The target is a HicB family antitoxin of a type II toxin-antitoxin system, from unclassified Syntrophobacterales.

Target sequence: MGQIYTALIRKSKLEYVAVCLELNITARGTDIADIETNLKNAIEVYLEDVKEHPETIVSPISTEELIEFLV

Starting antibody Fv, numbered sequentially along each chain: VH: EVQLVESGGGLVQPGGSLRLSCAASGYPFSVNVLNWVRQAPGKGLEWMGWIEAYNGKTIYADSVKGRFTFSLDTSKSTAYLQMNSLRAEDTAVYYCARESIVYRFLYWGQGTLVTVSS VL: DIQMTQSPSSLSASVGDRVTITCKASQNIDSYLAWYQQKPGKAPKALIYSASRLVSGVPYRFSGSGSGTDFTLTISSLQPEDFATYYCQQGGSYPFTFGQGTKVEIK

The predicted pose of the binder on its target:
Amino acid sequence: MGQIYTALIRKSKLEYVAVCLELNITARGTDIADIETNLKNAIEVYLEDVKEHPETIVSPISTEELIEFLV
Amino acid sequence: EVQLVESGGGLVQPGGSLRLSCAASGYPFSVNVLNWVRQAPGKGLEWMGWIEAYNGKTIYADSVKGRFTFSLDTSKSTAYLQMNSLRAEDTAVYYCARESIVYRFLYWGQGTLVTVSS
Amino acid sequence: DIQMTQSPSSLSASVGDRVTITCKASQNIDSYLAWYQQKPGKAPKALIYSASRLVSGVPYRFSGSGSGTDFTLTISSLQPEDFATYYCQQGGSYPFTFGQGTKVEIK
């Protein structure tokens, strides 16, 4: 099934950081290509984990969590 | 509810080894970063490093690099801290903590005490 | 490594007092600064992130300010439950480092 996920990517003082809005999954990376790969891998791991552990499903990012990410 | 529970602390001789566990629940462990922080008795906090669960990537503080190893078992939602070549100055309460991406530690375990003494 | 220096190392205050704790970074950390409260025998509890933003559920009497190298935690009206040790922590450079702590005691 083709799923579309929305990511925000920004650069912190240390590194690139990203969040998947729909799954509330974060990743970090050294450059844009790295962060894109890392977020994709994290999403894949999460989706596999949900199959084994459905109790770990979390809500999409909240407004407060989004503010935390952006500041 | 997010919970982190450290265990495995105790008394150990200098030069010895010990493995600590951090059992996590209430969040997707497999896609989060877990930090280790220690606090010597009566002293401040020292960040030791982190492990990123989905890829096993680690960063170690210089004070523990080479002697301590982070690992994890995602099927058990558990992180491990392997400590080797222990020294008296490693005596501390050891915490695991879940980081937010704004580099703060929102969730902490209760800590487990490691005492390195002859 | 970025050294974080807190002032004062301890202070005595009464309920209702305004308390100010400072934290100085040896290098610029922008606003990547957090404040924690720790009571004896307990893990630290996050109060402030990004220098000035209050963690959800933390009372509004706590506030943070500063950027770059100089940061301040303020408790506008000290309450009995606020007697604790406070730590700053920088997240602007690896390794992450903490200040040495400021103990706030009952006068």

All structures and binding effects described here are computational predictions, not experimental observations.

## Design 1: VH 54 and 104, VL 53 and 92

We mutate VH tyrosine 54 to leucine, VH arginine 104 to lysine, VL arginine 53 to valine and VL glycine 92 to tryptophan. Computed binding goes down sharply.

VH Leu54 still lies against a target helix but lacks tyrosine's hydrogen bond to its Asn38 backbone. VH Lys104 trades a salt bridge with target Glu68 for a backbone hydrogen bond, and VL Val53 loses target Val71. These losses probably outweigh the contact VL Trp92 gains with target Lys13.

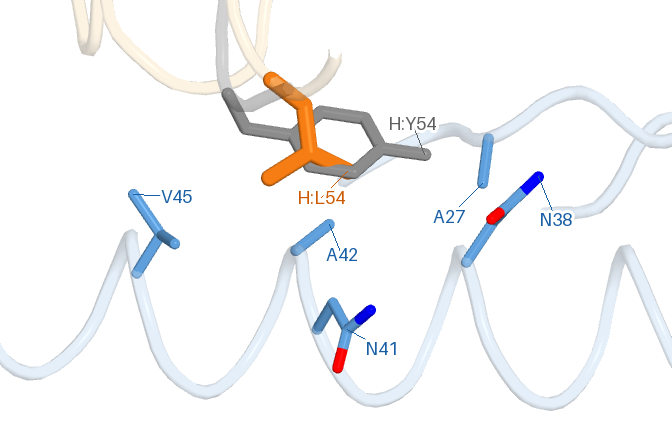
VH tyrosine 54 (gray) to leucine (orange), with target Asn38, Asn41, Ala42 and Val45 (blue). Dashes in these pictures mark polar contacts in a single prediction; the description keeps to bonds found in a majority of the models.

## Design 2: VH 31, VL 32

VH valine 31 to alanine, with VL tyrosine 32 to histidine, is predicted to be deleterious.

The valine covers a hydrophobic patch of target Ile25, Ala42, Val45 and Tyr46, whereas alanine reaches only Ile25. Histidine loses tyrosine's hydrogen bonds to target Arg10 and Lys13. Either mutation could be responsible.

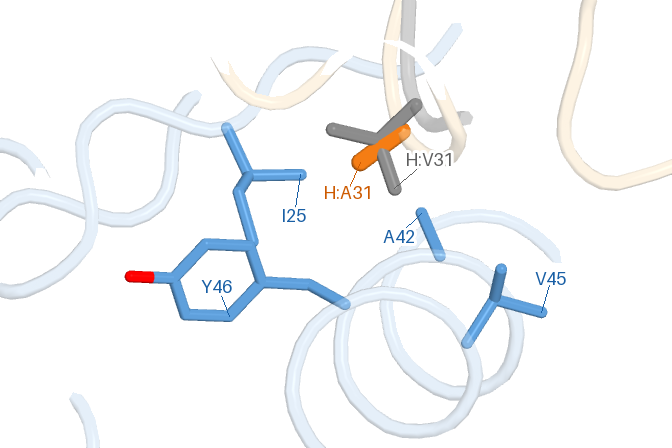
VH valine 31 to alanine, with target Ile25, Ala42, Val45 and Tyr46.

## Design 3: VH 30 and 31

With VH serine 30 to asparagine and VH valine 31 to asparagine, the design comes out behind in the prediction.

VH residue 30 shifts from target Asp49 to Val45, and VH Asn31 keeps only target Ile25. Like alanine, a polar amide seems a poor match for this patch.

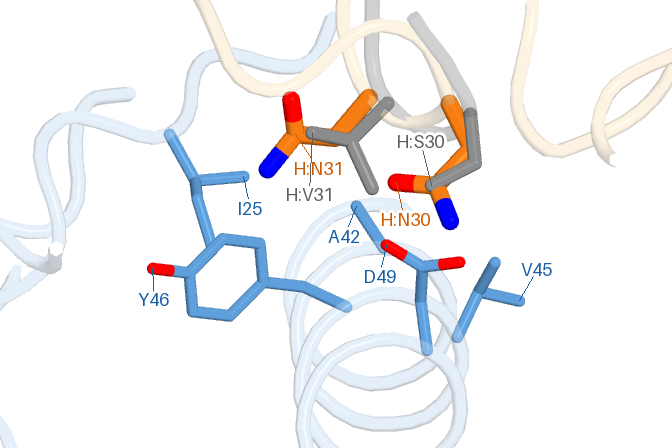
VH serine 30 and valine 31 to asparagine, with target Ile25, Val45 and Asp49.

## Design 4: VH 30 and 102, VL 49 and 94

The mutations are VH serine 30 to methionine, VH valine 102 to tyrosine, VL tyrosine 49 to glutamate and VL tyrosine 94 to lysine. The set is computed to be unfavorable.

VH Tyr102 gains hydrogen bonds to the target's C-terminal backbone. However, VL Glu49 puts negative charge beside target Glu68, and VL Lys94 only grazes target Leu14. Repulsion and lost packing may outweigh the new bonds.

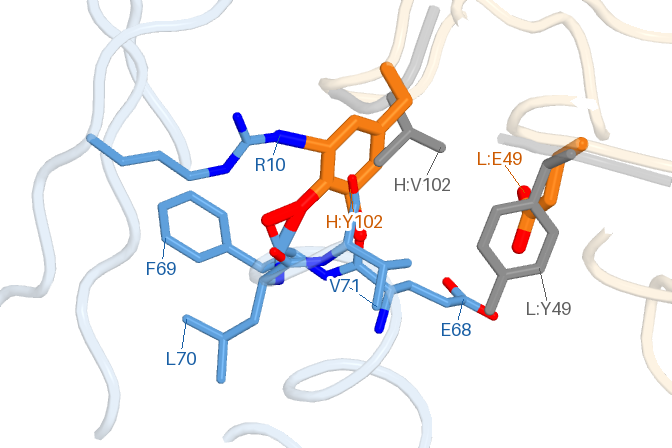
VH valine 102 to tyrosine and VL tyrosine 49 to glutamate, with target Glu68 through Val71.

## Design 5: VH 103, VL 93

After VH tyrosine 103 to glutamate and VL serine 93 to aspartate, the antibody is predicted to bind more weakly.

The tyrosine's hydrogen bonds to target Ser12 and Glu15 disappear. Target Glu68 also loses its bonds to VH Ser100 and Arg104, perhaps disturbed by the new glutamate nearby.

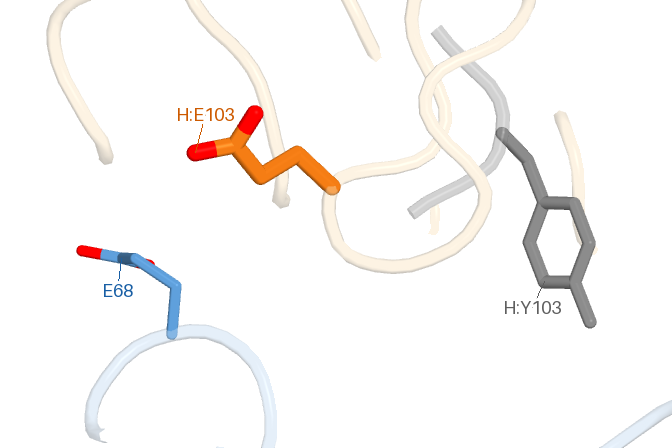
VH tyrosine 103 to glutamate near target Glu68, with the old binder superimposed on the new pose.

## Design 6: VH 101, 102 and 106, VL 96

We combine VH isoleucine 101 to leucine, VH valine 102 to isoleucine, VH leucine 106 to alanine and VL phenylalanine 96 to tryptophan. Computed binding goes up, and this design replaces the starting antibody as the parent sequence.

VH Leu101 keeps target Thr26 and exchanges Phe69 for Ile61 and Glu65. VH Ile102 leaves the target's charged Glu68 for Val17, Thr26 and Phe69, plausibly better surroundings for a hydrocarbon. VL Trp96 retains target Leu14, while VH Ala106 makes no lasting contact. No mutation can be credited alone.

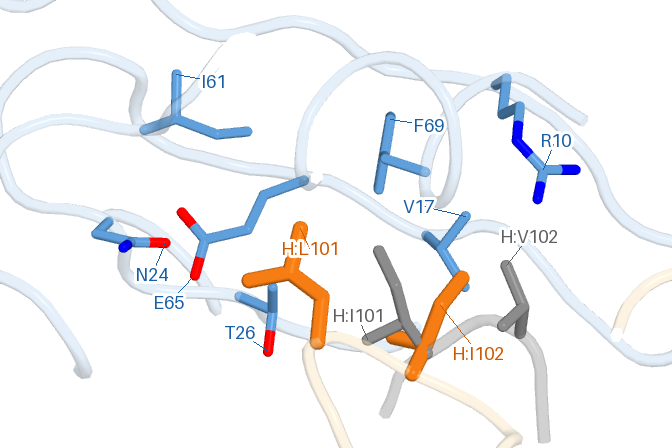
VH isoleucine 101 to leucine and valine 102 to isoleucine near target Val17, Thr26, Ile61 and Phe69, with the old binder superimposed.

## Design 7: VH 53, VL 53

VH alanine 53 to serine, with VL arginine 53 to tyrosine, is predicted to be beneficial. Both enter the parent sequence.

VH Ser53 stays off the target. VL Tyr53 keeps target Val71, now joined by VL Ser50, and a ring may suit this nonpolar residue better than arginine does. Elsewhere, VH Leu101 gains a backbone hydrogen bond to target Thr26.

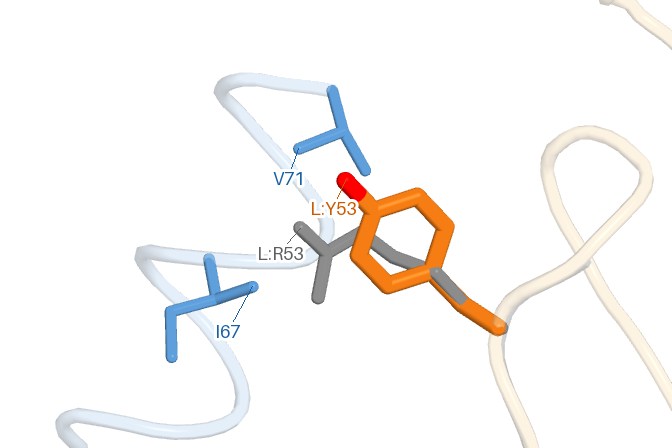
VL arginine 53 to tyrosine, with target Ile67 and Val71.

## Design 8: VH 102, VL 53

Mutating VH isoleucine 102 to valine and VL tyrosine 53 to valine leaves the design far behind the parent sequence in the prediction.

VH Val102 loses target Val17, Thr26 and Phe69, and VL Val53 loses target Val71. Both side chains appear too short.

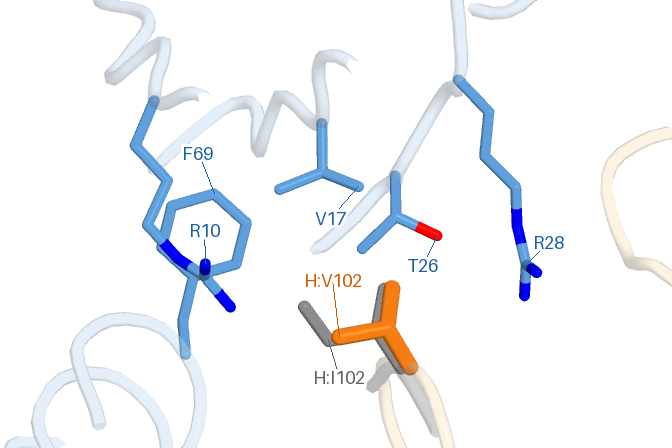
VH isoleucine 102 to valine, with target Val17, Thr26 and Phe69.

## Design 9: VH 50, 102 and 103, VL 53

Here we mutate VH tryptophan 50 to tyrosine, VH isoleucine 102 to leucine, VH tyrosine 103 to serine and VL tyrosine 53 to glycine. The combination is computed to be strongly unfavorable.

VH Tyr50 and Leu102 both meet target Arg28, but the leucine gives up target Phe69. VH Ser103 bonds to target Glu68 instead of Ser12 and Glu15, and VL Gly53 loses target Val71. Removing those tyrosine rings is a likely cost.

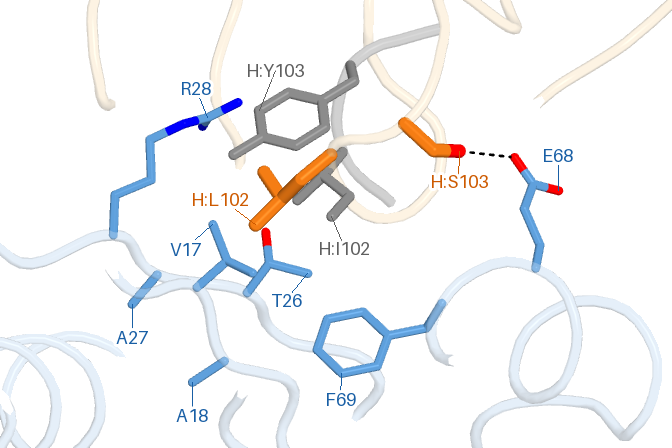
VH isoleucine 102 to leucine and tyrosine 103 to serine, with target Arg28, Glu68 and Phe69.

## Design 10: VH 101, VL 53

With VH leucine 101 to phenylalanine and VL tyrosine 53 to glutamate, the antibody is predicted to bind much more weakly.

VH Phe101 reaches target Phe69 but loses Ile61 and the Thr26 hydrogen bond. Neighboring VH Ile102 loses target Thr26 and Phe69, suggesting crowding. VL Glu53 still touches target Val71, though its charge may suit that residue poorly.

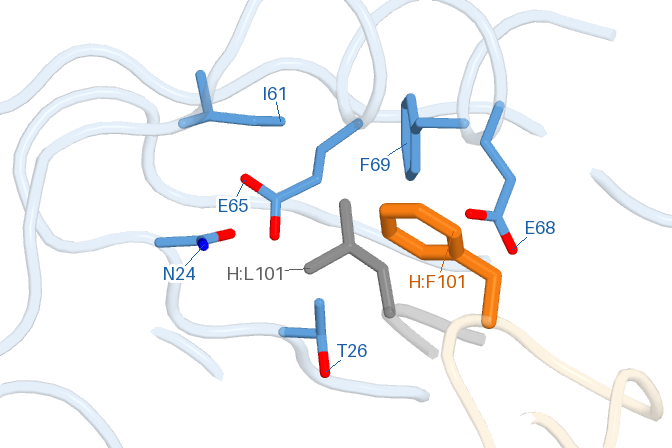
VH leucine 101 to phenylalanine, with target Thr26, Ile61 and Phe69.

## Design 11: VH 27 and 101

We mutate VH tyrosine 27 to asparagine and VH leucine 101 to isoleucine. Computed binding goes down steeply.

VH Asn27 gains target Val58, but VH Ile101 loses target Thr26 and Ile61. Isoleucine matches leucine in size, so its branching nearer the backbone may matter.

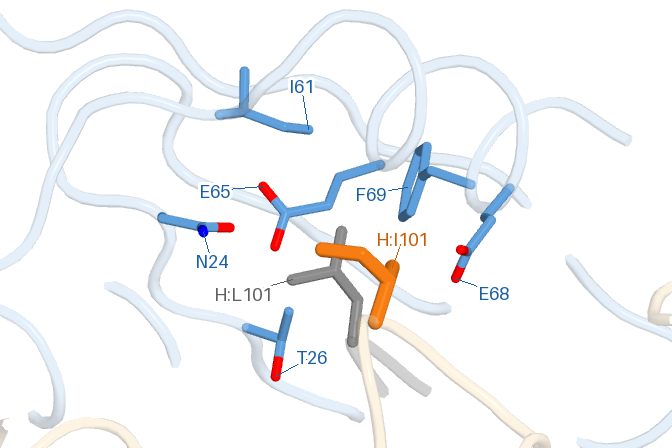
VH leucine 101 to isoleucine, with target Thr26, Ile61 and Glu65.

## Design 12: VH 54, VL 32

VH tyrosine 54 to arginine, with VL tyrosine 32 to proline, is predicted to be highly deleterious.

The complex cannot be modelled reliably, so the new contacts are unknown. In the parent sequence, these tyrosines hold the target's Asn38 helix and Lys13 loop, respectively, and may serve as anchors.

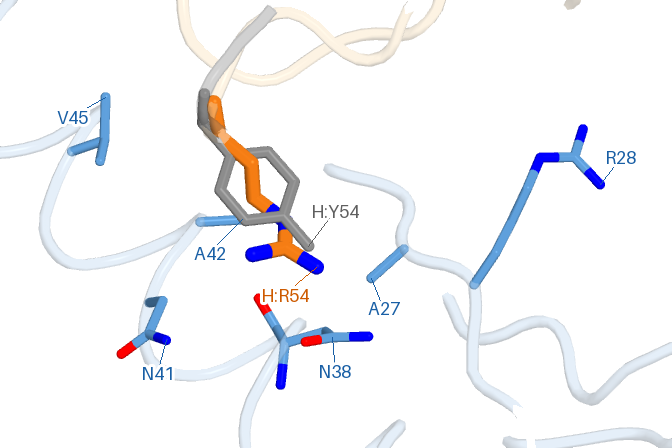
VH tyrosine 54 to arginine, with target Asn38, Asn41 and Val45.

## Design 13: VH 33, VL 91

With VH valine 33 to threonine and VL glycine 91 to serine, the design comes out ahead in the prediction and becomes the parent sequence.

VH Thr33 eases off target Arg28 as VH Trp50 settles against it. VL Ser91, like glycine, only brushes target Leu14. VH Tyr54 loses its hydrogen bond and VH Ile102 loses target Thr26, so the contacts do not readily explain the gain.

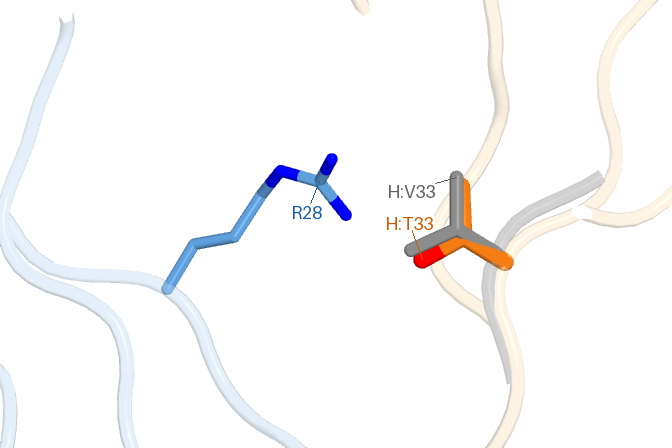
VH valine 33 to threonine, with target Arg28.

## Design 14: VH 101, VL 92

The mutations are VH leucine 101 to tyrosine and VL glycine 92 to histidine. The pair is computed to be very unfavorable.

VH Tyr101 adds hydrogen bonds to target Asn24 and Glu65, and VL His92 meets target Lys13. Meanwhile, VL Asp30, Tyr32 and Tyr94 lose interactions with target Lys13, Arg10 and Glu15, respectively. Disturbing that region may cost more than the new bonds return.

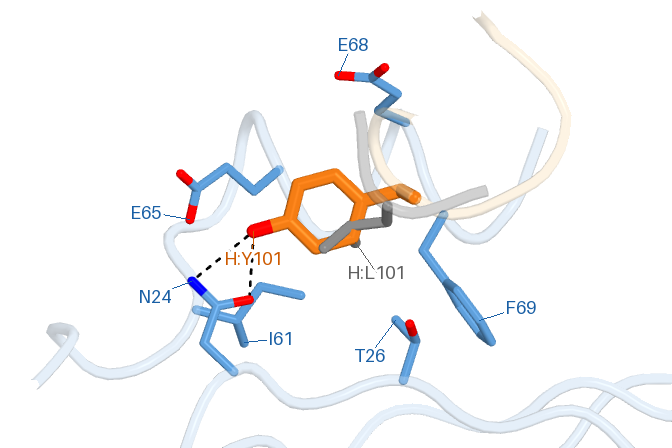
VH leucine 101 to tyrosine, with target Asn24, Ile61 and Glu65.

## Design 15: VL 29 and 49

After VL isoleucine 29 to alanine and VL tyrosine 49 to proline, computed binding goes down.

VL Pro49 keeps target Glu68 but loses Val71, and VL Tyr94 loses its bond to target Glu15. VL residue 29 remains peripheral, so any effect there is probably indirect.

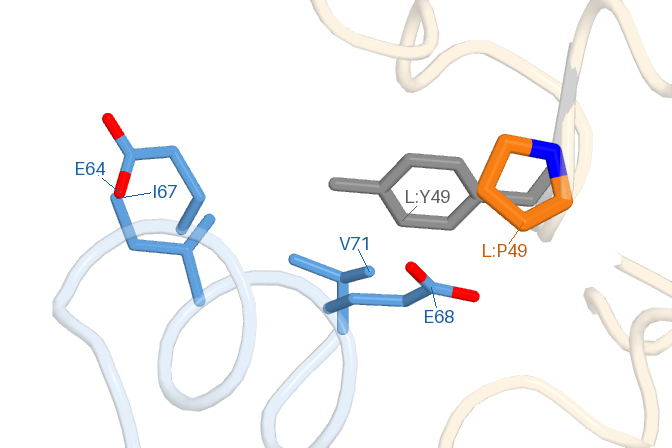
VL tyrosine 49 to proline, with target Glu68 and Val71.

## What the target wants

Design 13 is the best overall and is predicted to bind much more tightly than the starting antibody. It carries the mutations of designs 6, 7 and 13.

Final sequence: VH: EVQLVESGGGLVQPGGSLRLSCAASGYPFSVNTLNWVRQAPGKGLEWMGWIESYNGKTIYADSVKGRFTFSLDTSKSTAYLQMNSLRAEDTAVYYCARESLIYRFAYWGQGTLVTVSS VL: DIQMTQSPSSLSASVGDRVTITCKASQNIDSYLAWYQQKPGKAPKALIYSASYLVSGVPYRFSGSGSGTDFTLTISSLQPEDFATYYCQQSGSYPWTFGQGTKVEIK

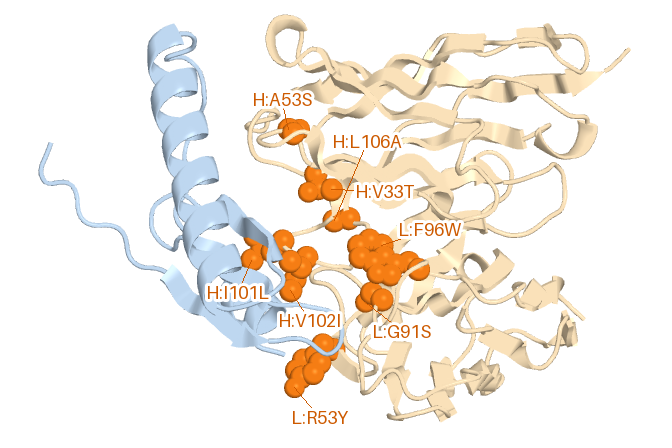
The final complex, with the target pale blue, the binder pale orange and mutated side chains as orange spheres.

Because mutations come in groups, preferences at single positions are inferences. The predictions favor aliphatic side chains of particular shapes: VH Val31 on the target's Ile25 patch, VH Leu101 against target Thr26 and Ile61, and VH Ile102 against target Val17 and Phe69.

Around these, they favor aromatic rings: VH Tyr54 on the target's Asn38 helix, VH Tyr103 and VL Tyr32, Tyr94 and Trp96 along target Arg10 to Glu15, and VL Tyr49 and Tyr53 at target Val71. Complementary charges persist, with VH Glu99 opposite target Arg28 and VH Arg104 opposite target Glu68.

The predictions disfavor shrinking these side chains, rings at VH 101, proline at VL 32 or 49, and negative charge near target Glu68.